# Nanobody designs against a hemerythrin-like protein

The target is a hemerythrin-like domain-containing protein from Planctomycetota.

Target sequence: MGHILSQHRELHELLVTVRHAFAASSAAVPDRPAILHDRLVELRDHIQGHFRQEEAGGFMEESLARMPRLARAARDVLGQHRGLLTEIDRLIATLPASDAPPSEWTQAAADFELLTTHLLDHERQENAVVQEGYNEDLGLG

Starting nanobody, numbered sequentially along the chain: DVQLQASGGGSVQAGGSLRLSCVASQNIFSNGNVGWYRQVPGSQRERVALIYEDVIDYAGSVEGRFTISRDNAKNSIYLQMNNLKPEDSAVYYCRAAKGSEYWGQGTQVTVSS

Structure prediction before any mutation:
């Protein structure tokens, strides 16, 4: 429980950092495309590392082994990982060039906020599986 | 400093093919956001084909006709352009974004009907 919450807190801090980088004016951030590229790659790598720990049989796998009835929900959560990484990679691949009009930057920021929504939804589903596993361990005594 | 050199442009008849190349002076393409753009004088530069990791994005006007590829051992990206149309005539630029934004000098493609 505690290490998952710490990892989610670190994710939230990275998301805020990227959001602020999208909001910065072009005059204040002359290399905005490259800076955003690097920030999104950092976010992507953090998320991938977190997903690999979950898939490698960490805390979530042990909870599933104890409570087989949660298997579908946990499998659905783990099944979202590839799609989320593809969303991040698509956002990176389509970041505007430095000479792109402001409307493209507005769209890129909106696409990032949609990705953020999907990441937070994933986090909530993950927390729900973990919490249910914990409650069953304590409550069925 | 990273330099990008684009080449392979030329004149072809409609329906023809060309292959563009872009060589980087350093390994910038393996983990960068890389791709091809094109520009007709008086118009906005437009996306043609972009690649990051396993994700490739093509402009709708070129999908199915153009193919981007990457050869990390040669520090190169390519654009295979098939079934060329007069509206594909433009200066084609390669670009990479990693640490900084880098642009090639461009290579002219001219498609005659």
């Amino acid at each position: 429980m505690g290490h998952i919450l710490s990892q989610h807190r670190e994710l939230h801090e990275l998301l805020v950092t990227v959001r602020h980088a999208f909001a910065a004016s072009s005059a204040a951030v002359p290399d905005r495309p490259a800076i955003l590229h690097d920030r999104l790659v950092e976010l992507r790598d953090h998320i991938q590392g977190h997903f690999r720990q979950e898939e490698a049989g960490g805390f979530m796998e042990e909870s599933l082994a104890r409570m087989p009835r949660l298997a579908r929900a946990a499998r659905d959560v783990l099944g979202q990982h590839r799609g989320l990484l593809t969303e991040i990679d698509r956002l990176i691949a389509t970041l505007p060039a430095s000479d792109a009009p402001p409307s493209e930057w507005t769209q890129a920021a909106a696409d990032f906020e949609l990705l953020t929504t999907h990441l937070l939804d994933h986090e909530r589903q993950e927390n729900a599986v973990v919490q249910e596993g914990y409650n069953e361990d304590l409550g069925l005594g | 400093d990273v330099q990008l050199q684009a080449s392979g442009g030329g004149s072809v008849q409609a329906g023809g093919s060309l292959r563009l190349s872009c060589v980087a002076s350093q390994n910038i393409f393996s983990n960068g956001n890389v791709g091809w753009y094109r520009q007709v004088p008086g118009s906005q530069r437009e996306r043609v084909a972009l690649i990051y990791e396993d994700v490739i994005d093509y402009a709708g006007s070129v999908e199915g006709r153009f193919t981007i590829s990457r050869d990390n051992a040669k520090n190169s990206i390519y654009l295979q352009m098939n079934n060329l149309k007069p509206e594909d005539s433009a200066v084609y630029y390669c670009r990479a974004a990693k640490g900084s934004e880098y642009w090639g000098q461009g290579t002219q493609v001219t498609v005659s009907s």

All structures and changes in binding described here are computed predictions, with no measurements to confirm them.

## The CDR loops against the target's helices

Design 1 makes the CDR2 mutation E53T and is predicted to leave binding about the same as in the starting nanobody, the first reference. E53 rests against target D89, which the shorter threonine only grazes. Neither that contact nor the removal of an acid beside another acid seems to matter much, and E53 stays.

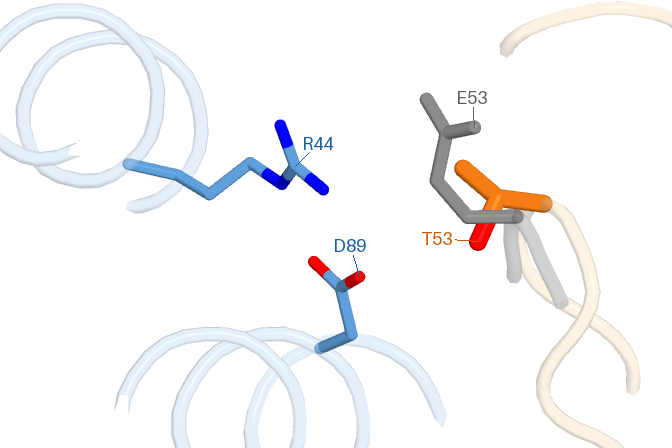
E53T near target R44 and D89, with the old side chain in gray, the new one in orange and target residues in blue. In every panel, a dashed line is a polar contact in that particular model; the text follows the consensus of the predictions, so the two can differ.

Design 2 tries N33F in CDR1 and is expected to be a far weaker binder. N33 lies against target I92 and A93 and hydrogen-bonds to the I92 backbone. With phenylalanine, the nanobody cannot be placed reliably on the target. The ring may be too large for this space, and it is not kept.

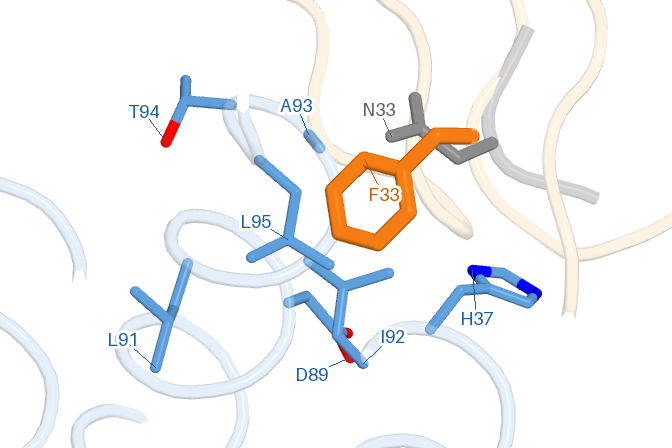
N33F, laid onto the earlier design's pose, near target H37, D89, I92 and A93.

In design 3, K98R in CDR3 has no appreciable predicted effect on binding. Lysine brushes target H37 and D38, while arginine settles against H37. It keeps the positive charge but forms no salt bridge with D38, and the reference is unchanged.

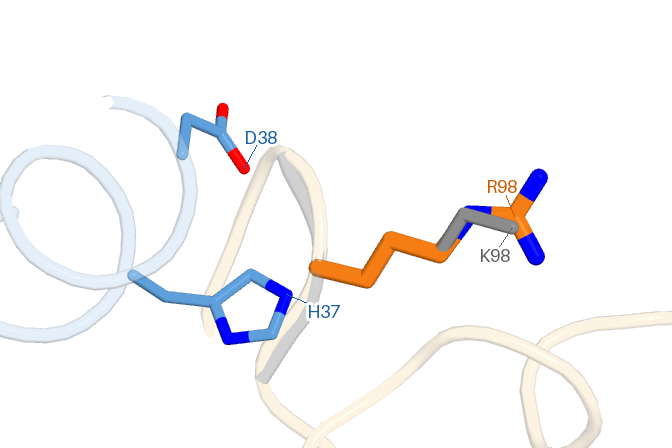
K98R beside target H37 and D38.

Design 4 introduces Y52F in CDR2, which is predicted to boost binding. Tyrosine sits among target H37, V41, D89, I92 and A93; phenylalanine keeps these neighbors and adds R44. The patch is partly nonpolar, so shedding a hydroxyl with no hydrogen-bond partner on the target plausibly lowers the cost of burying the ring. This design becomes the reference.

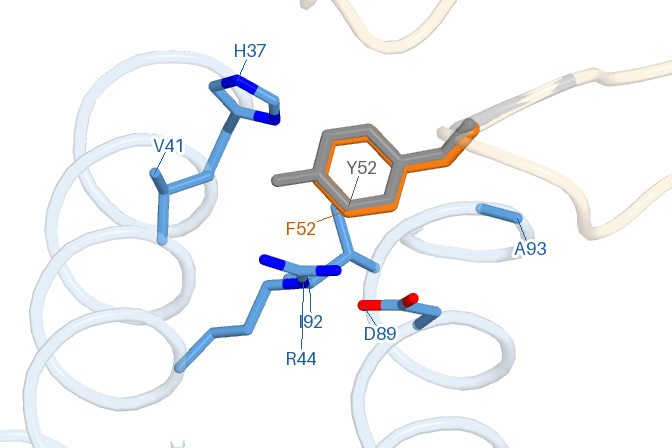
Y52F among target H37, V41, R44, D89, I92 and A93.

At the same position, design 5 tries F52R and is predicted to destabilize the complex. Arginine forms a salt bridge with target D89 and still meets I92 and A93, but it leaves H37 and V41 and brings positive charge close to R44. Binder E53 also loses its contacts. The salt bridge apparently cannot make up for the ring, so F52 stays.

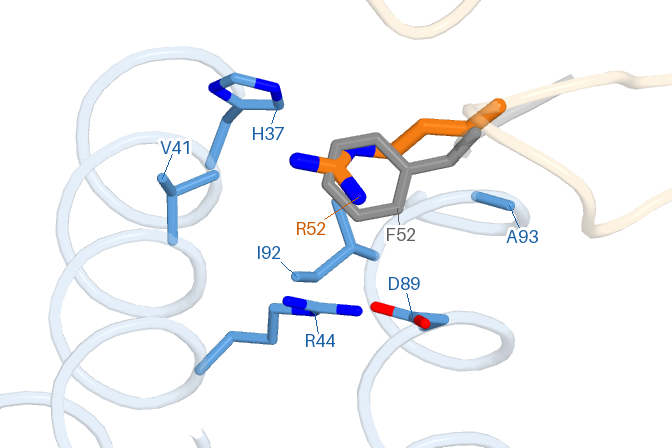
F52R with target H37, V41, R44, D89, I92 and A93.

Design 6 combines L50V in CDR2 with A97L in CDR3 and is expected to be a stronger binder. L50 only skims target A93 and T94, whereas valine sits against A93. At binder position 97, alanine's backbone hydrogen bond to target H37 gives way to leucine contacts with P33, A34 and H37. Binder R95 also shifts from target A97 to hydrogen-bond with the backbone of target L95 and P96. Better nonpolar packing is a plausible explanation, though the mutations' shares cannot be separated. Both enter the reference.

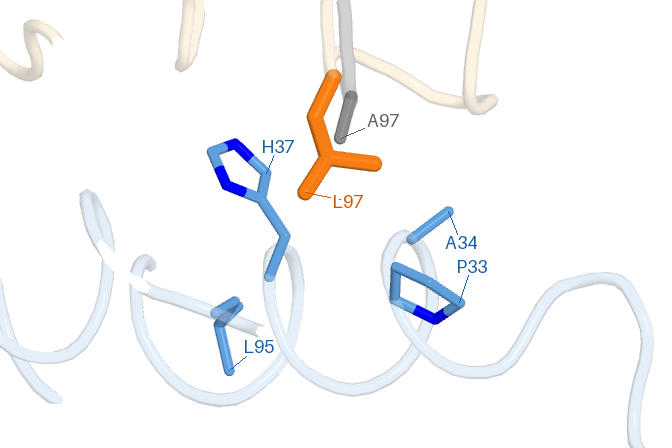
A97L beside target P33, A34, H37 and L95.

Design 7, with N33I and L97I, is predicted to diminish binding. I33 touches target H37, I92 and A93 but lacks asparagine's hydrogen bond, and framework R47 loses its bond to the target T94 backbone. I97 meets target P33, A34 and H37 just as leucine does. Suspicion therefore falls on the branched side chain at 33, although this pair does not isolate it. Neither mutation is kept.

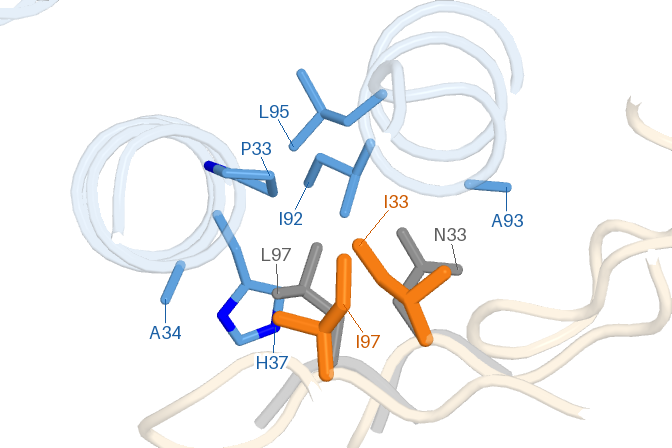
N33I and L97I with target P33, A34, H37, I92, A93 and L95.

Design 8 pairs L97I with another CDR3 mutation, R95Y, and predicted stability hardly changes. Isoleucine again preserves leucine's contacts. Tyrosine gives up the hydrogen bonds to target L95 and P96 and leans on target A97, as does framework Y37. Packing may compensate for the lost bonds along this target loop. The reference stands.

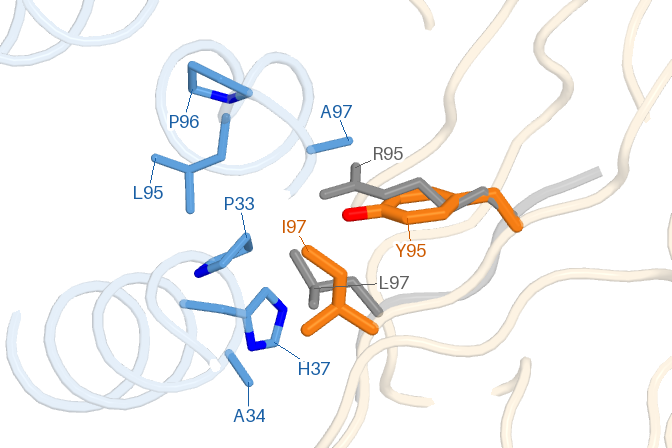
R95Y and L97I near target P33, A34, H37, L95, P96 and A97.

## The charged patch and its surroundings

Design 9 reverses a CDR2 charge with E53R and is expected to bind about as well as the reference. Glutamate lies against target R44 and D89. Arginine forms a salt bridge with D89 but sits close to the like charge of R44, so attraction and repulsion may cancel. The reference is unchanged.

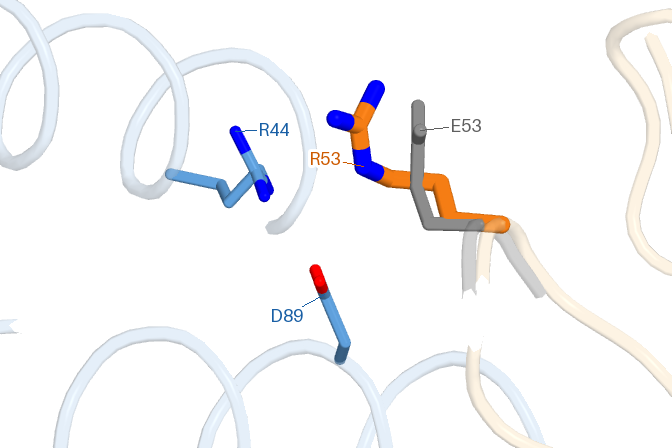
E53R beside target R44 and D89.

Design 10 combines E53R with N33A and is predicted to stabilize the complex. R53 again bridges to target D89 beside R44. A33 touches target I92, giving up asparagine's hydrogen bond and its contact with A93. In CDR3, L97 gains a backbone hydrogen bond to target H37 and a contact with target L95, while K98 settles against H37.

Since E53R alone makes little difference, the gain points to N33A, at least alongside R53. A smaller side chain may let CDR3 seat more closely. Both mutations join the reference.

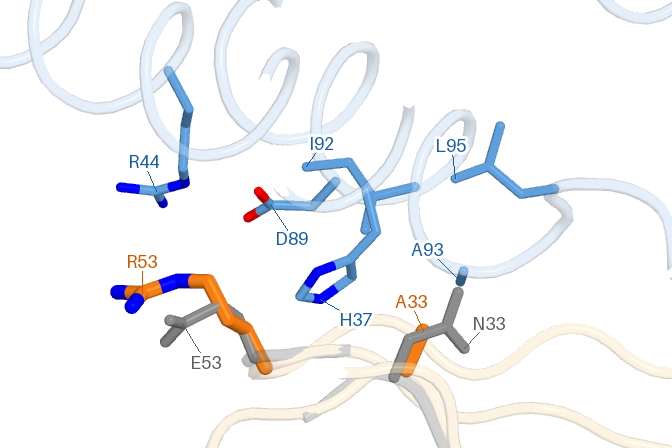
N33A and E53R with target H37, R44, D89, I92, A93 and L95.

Design 11 neutralizes a CDR2 acid with D57N, leaving predicted binding essentially level. Aspartate forms a salt bridge with target R90 and touches T94; the similarly shaped asparagine keeps only the T94 contact. The bridge seems to contribute little, but D57 remains in the reference.

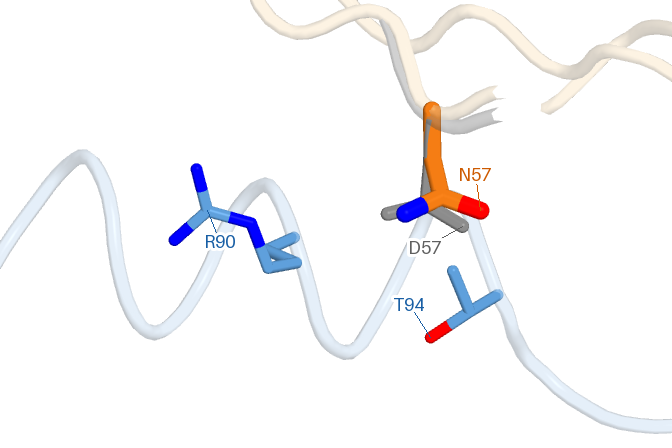
D57N beside target R90 and T94.

## CDR3 and its neighbors across the interface

Design 12 carries L97I and G99S in CDR3 and is expected to be neither stronger nor weaker. I97 retains target P33, A34 and H37 but loses the L95 contact and the backbone bond to H37. Serine, like glycine, makes only glancing contact. Binder S100 and E101 gain hydrogen bonds to target D31, perhaps offsetting the losses. Neither mutation is carried forward.

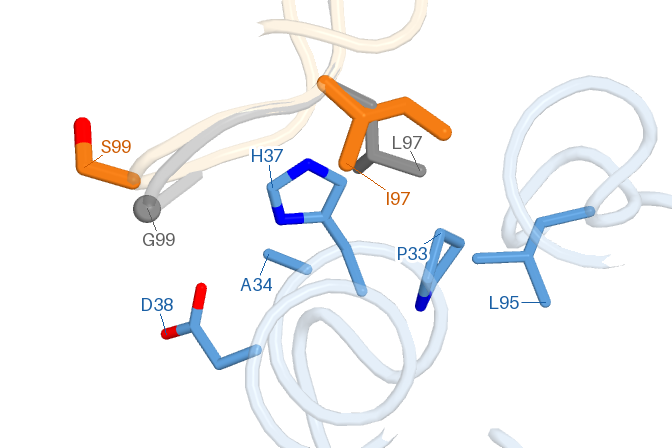
L97I and G99S near target P33, A34, H37, D38 and L95.

Design 13 makes R53Y in CDR2 and E101L in CDR3, and is predicted to diminish binding sharply. Tyrosine stays against target R44 but loses the D89 salt bridge. E101 hydrogen-bonds to both the side chain and backbone of target S98, which leucine's side chain cannot do; L101 merely brushes P33 and S98. Position 53 has tolerated life without the bridge, so the lost S98 bonds are the likelier cause, though tyrosine may contribute. Both mutations are dropped.

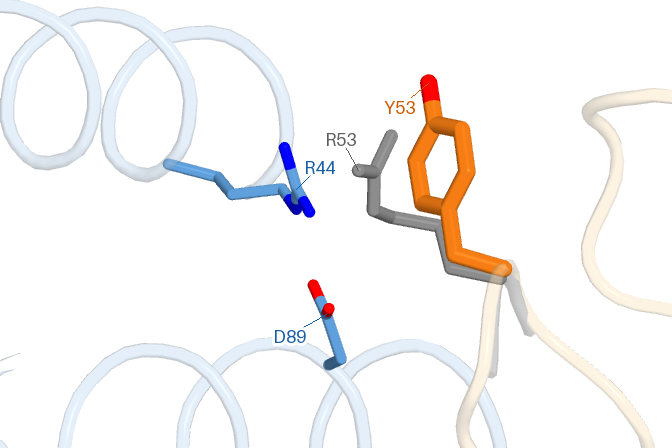
R53Y beside target R44 and D89.

In design 14, the CDR2 mutations V50L and I56T leave the predicted stability much as it is. Leucine extends valine's contact with target A93 to T94. I56 is only just within reach of target R90, and threonine has no lasting contact. Framework R47 gains a salt bridge with target E104, and CDR1 gains backbone bonds to H37, but the contacts do not explain why these bring no benefit. The reference holds.

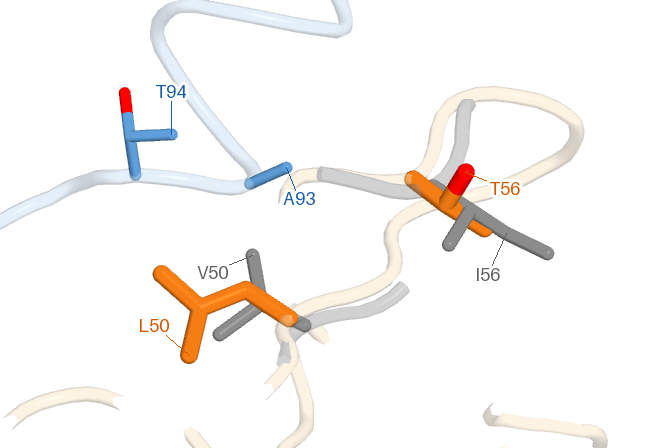
V50L and I56T near target A93 and T94.

Design 15 places tyrosines in CDR1 and CDR3 with A33Y and G99Y, and is predicted to destabilize the complex severely. Y33 touches target A93 in place of I92, while Y99 remains as peripheral as glycine. The hydrogen bonds from binder R47 to target T94 and from binder L97 to target H37 disappear. Crowding at 33 would agree with N33F, although G99Y may share responsibility. Neither is kept.

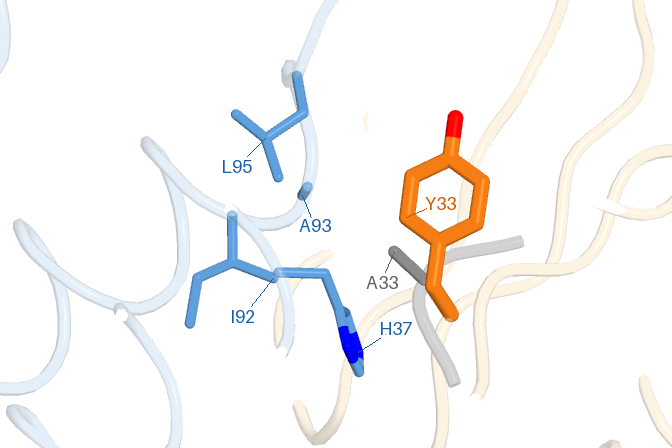
A33Y near target H37, I92, A93 and L95.

Design 16, with L97F and G99L, is expected to be a weaker binder. F97 still meets target P33, A34 and H37 but loses the L95 contact and the H37 backbone bond, and L99 scarcely reaches target A34. Binder A33 and F52 also lose touch with target I92 and V41, respectively. The added bulk at either CDR3 position may disturb the neighboring loops, and both mutations are discarded.

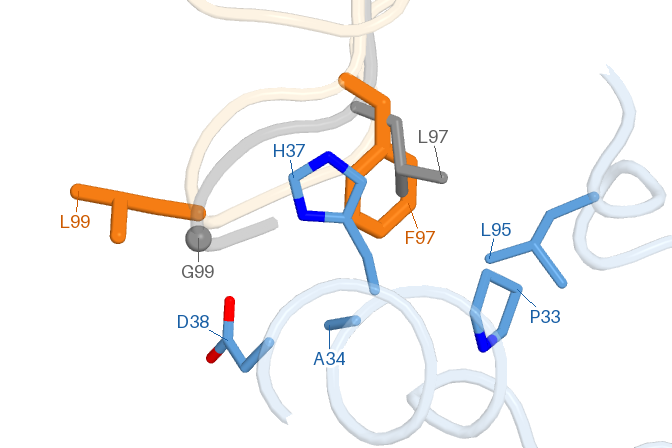
L97F and G99L near target P33, A34, H37, D38 and L95.

Design 17 pairs D57T with E101L and is predicted to diminish binding greatly. The mutations remove the acids that engage target R90 and S98, and no dependable bound arrangement emerges, so the new contacts are unknown. Given the tolerance for D57N and the result of design 13, E101L is the common suspect, though it is never tested alone. The reference is retained.

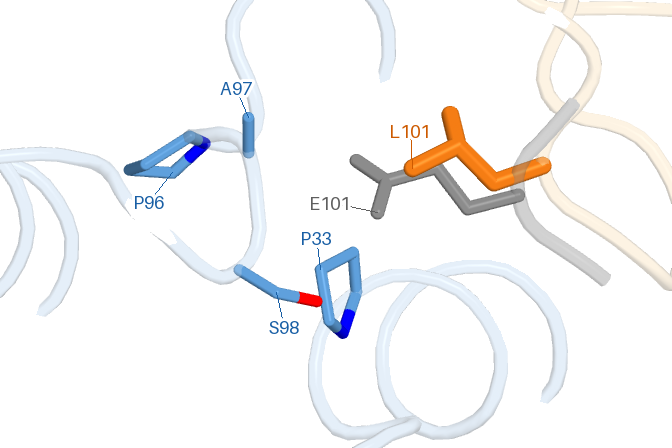
E101L near target P33, P96, A97 and S98.

## The whole interface

Design 10 is the best overall, carrying N33A, L50V, Y52F, E53R and A97L. It is expected to be a much stronger binder than the starting nanobody, and its interface is modelled with confidence.

Final sequence: DVQLQASGGGSVQAGGSLRLSCVASQNIFSNGAVGWYRQVPGSQRERVAVIFRDVIDYAGSVEGRFTISRDNAKNSIYLQMNNLKPEDSAVYYCRALKGSEYWGQGTQVTVSS

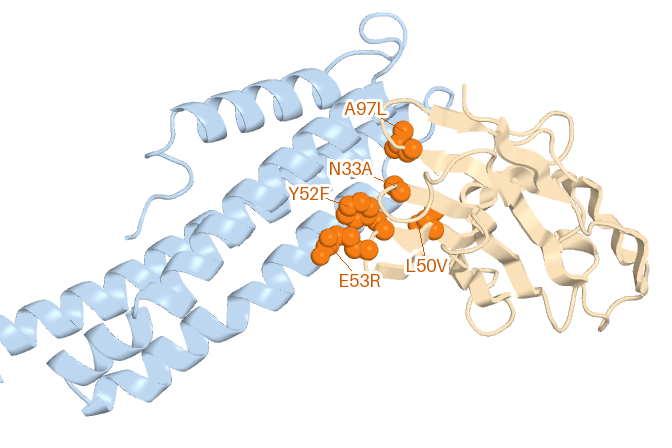
The final complex, with the target in pale blue, the binder in pale orange and side chains that differ from the start as orange spheres.

The predictions favor a closely fitting nonpolar center. Binder position 52 suits phenylalanine, against target V41, D89, I92 and A93. Position 33 does best with a small alanine beside target I92. Position 97 suits leucine against target P33, A34 and H37, with isoleucine apparently tolerated, while position 50 accepts valine or leucine beside target A93.

Around this center, the predictions favor keeping binder E101 for its hydrogen bonds to target S98. Framework R45 and R47 engage target D99 and T94 in the final model, but their importance is untested. Binder positions 53, 57 and 98 tolerate the polar or charged swaps tried singly, and a salt bridge alone does not ensure a predicted gain.

The predictions argue against bulky side chains at binder position 33 and arginine at 52. On the less certain evidence of paired mutations, they also disfavor leucine at 101 and added bulk at 97 and 99.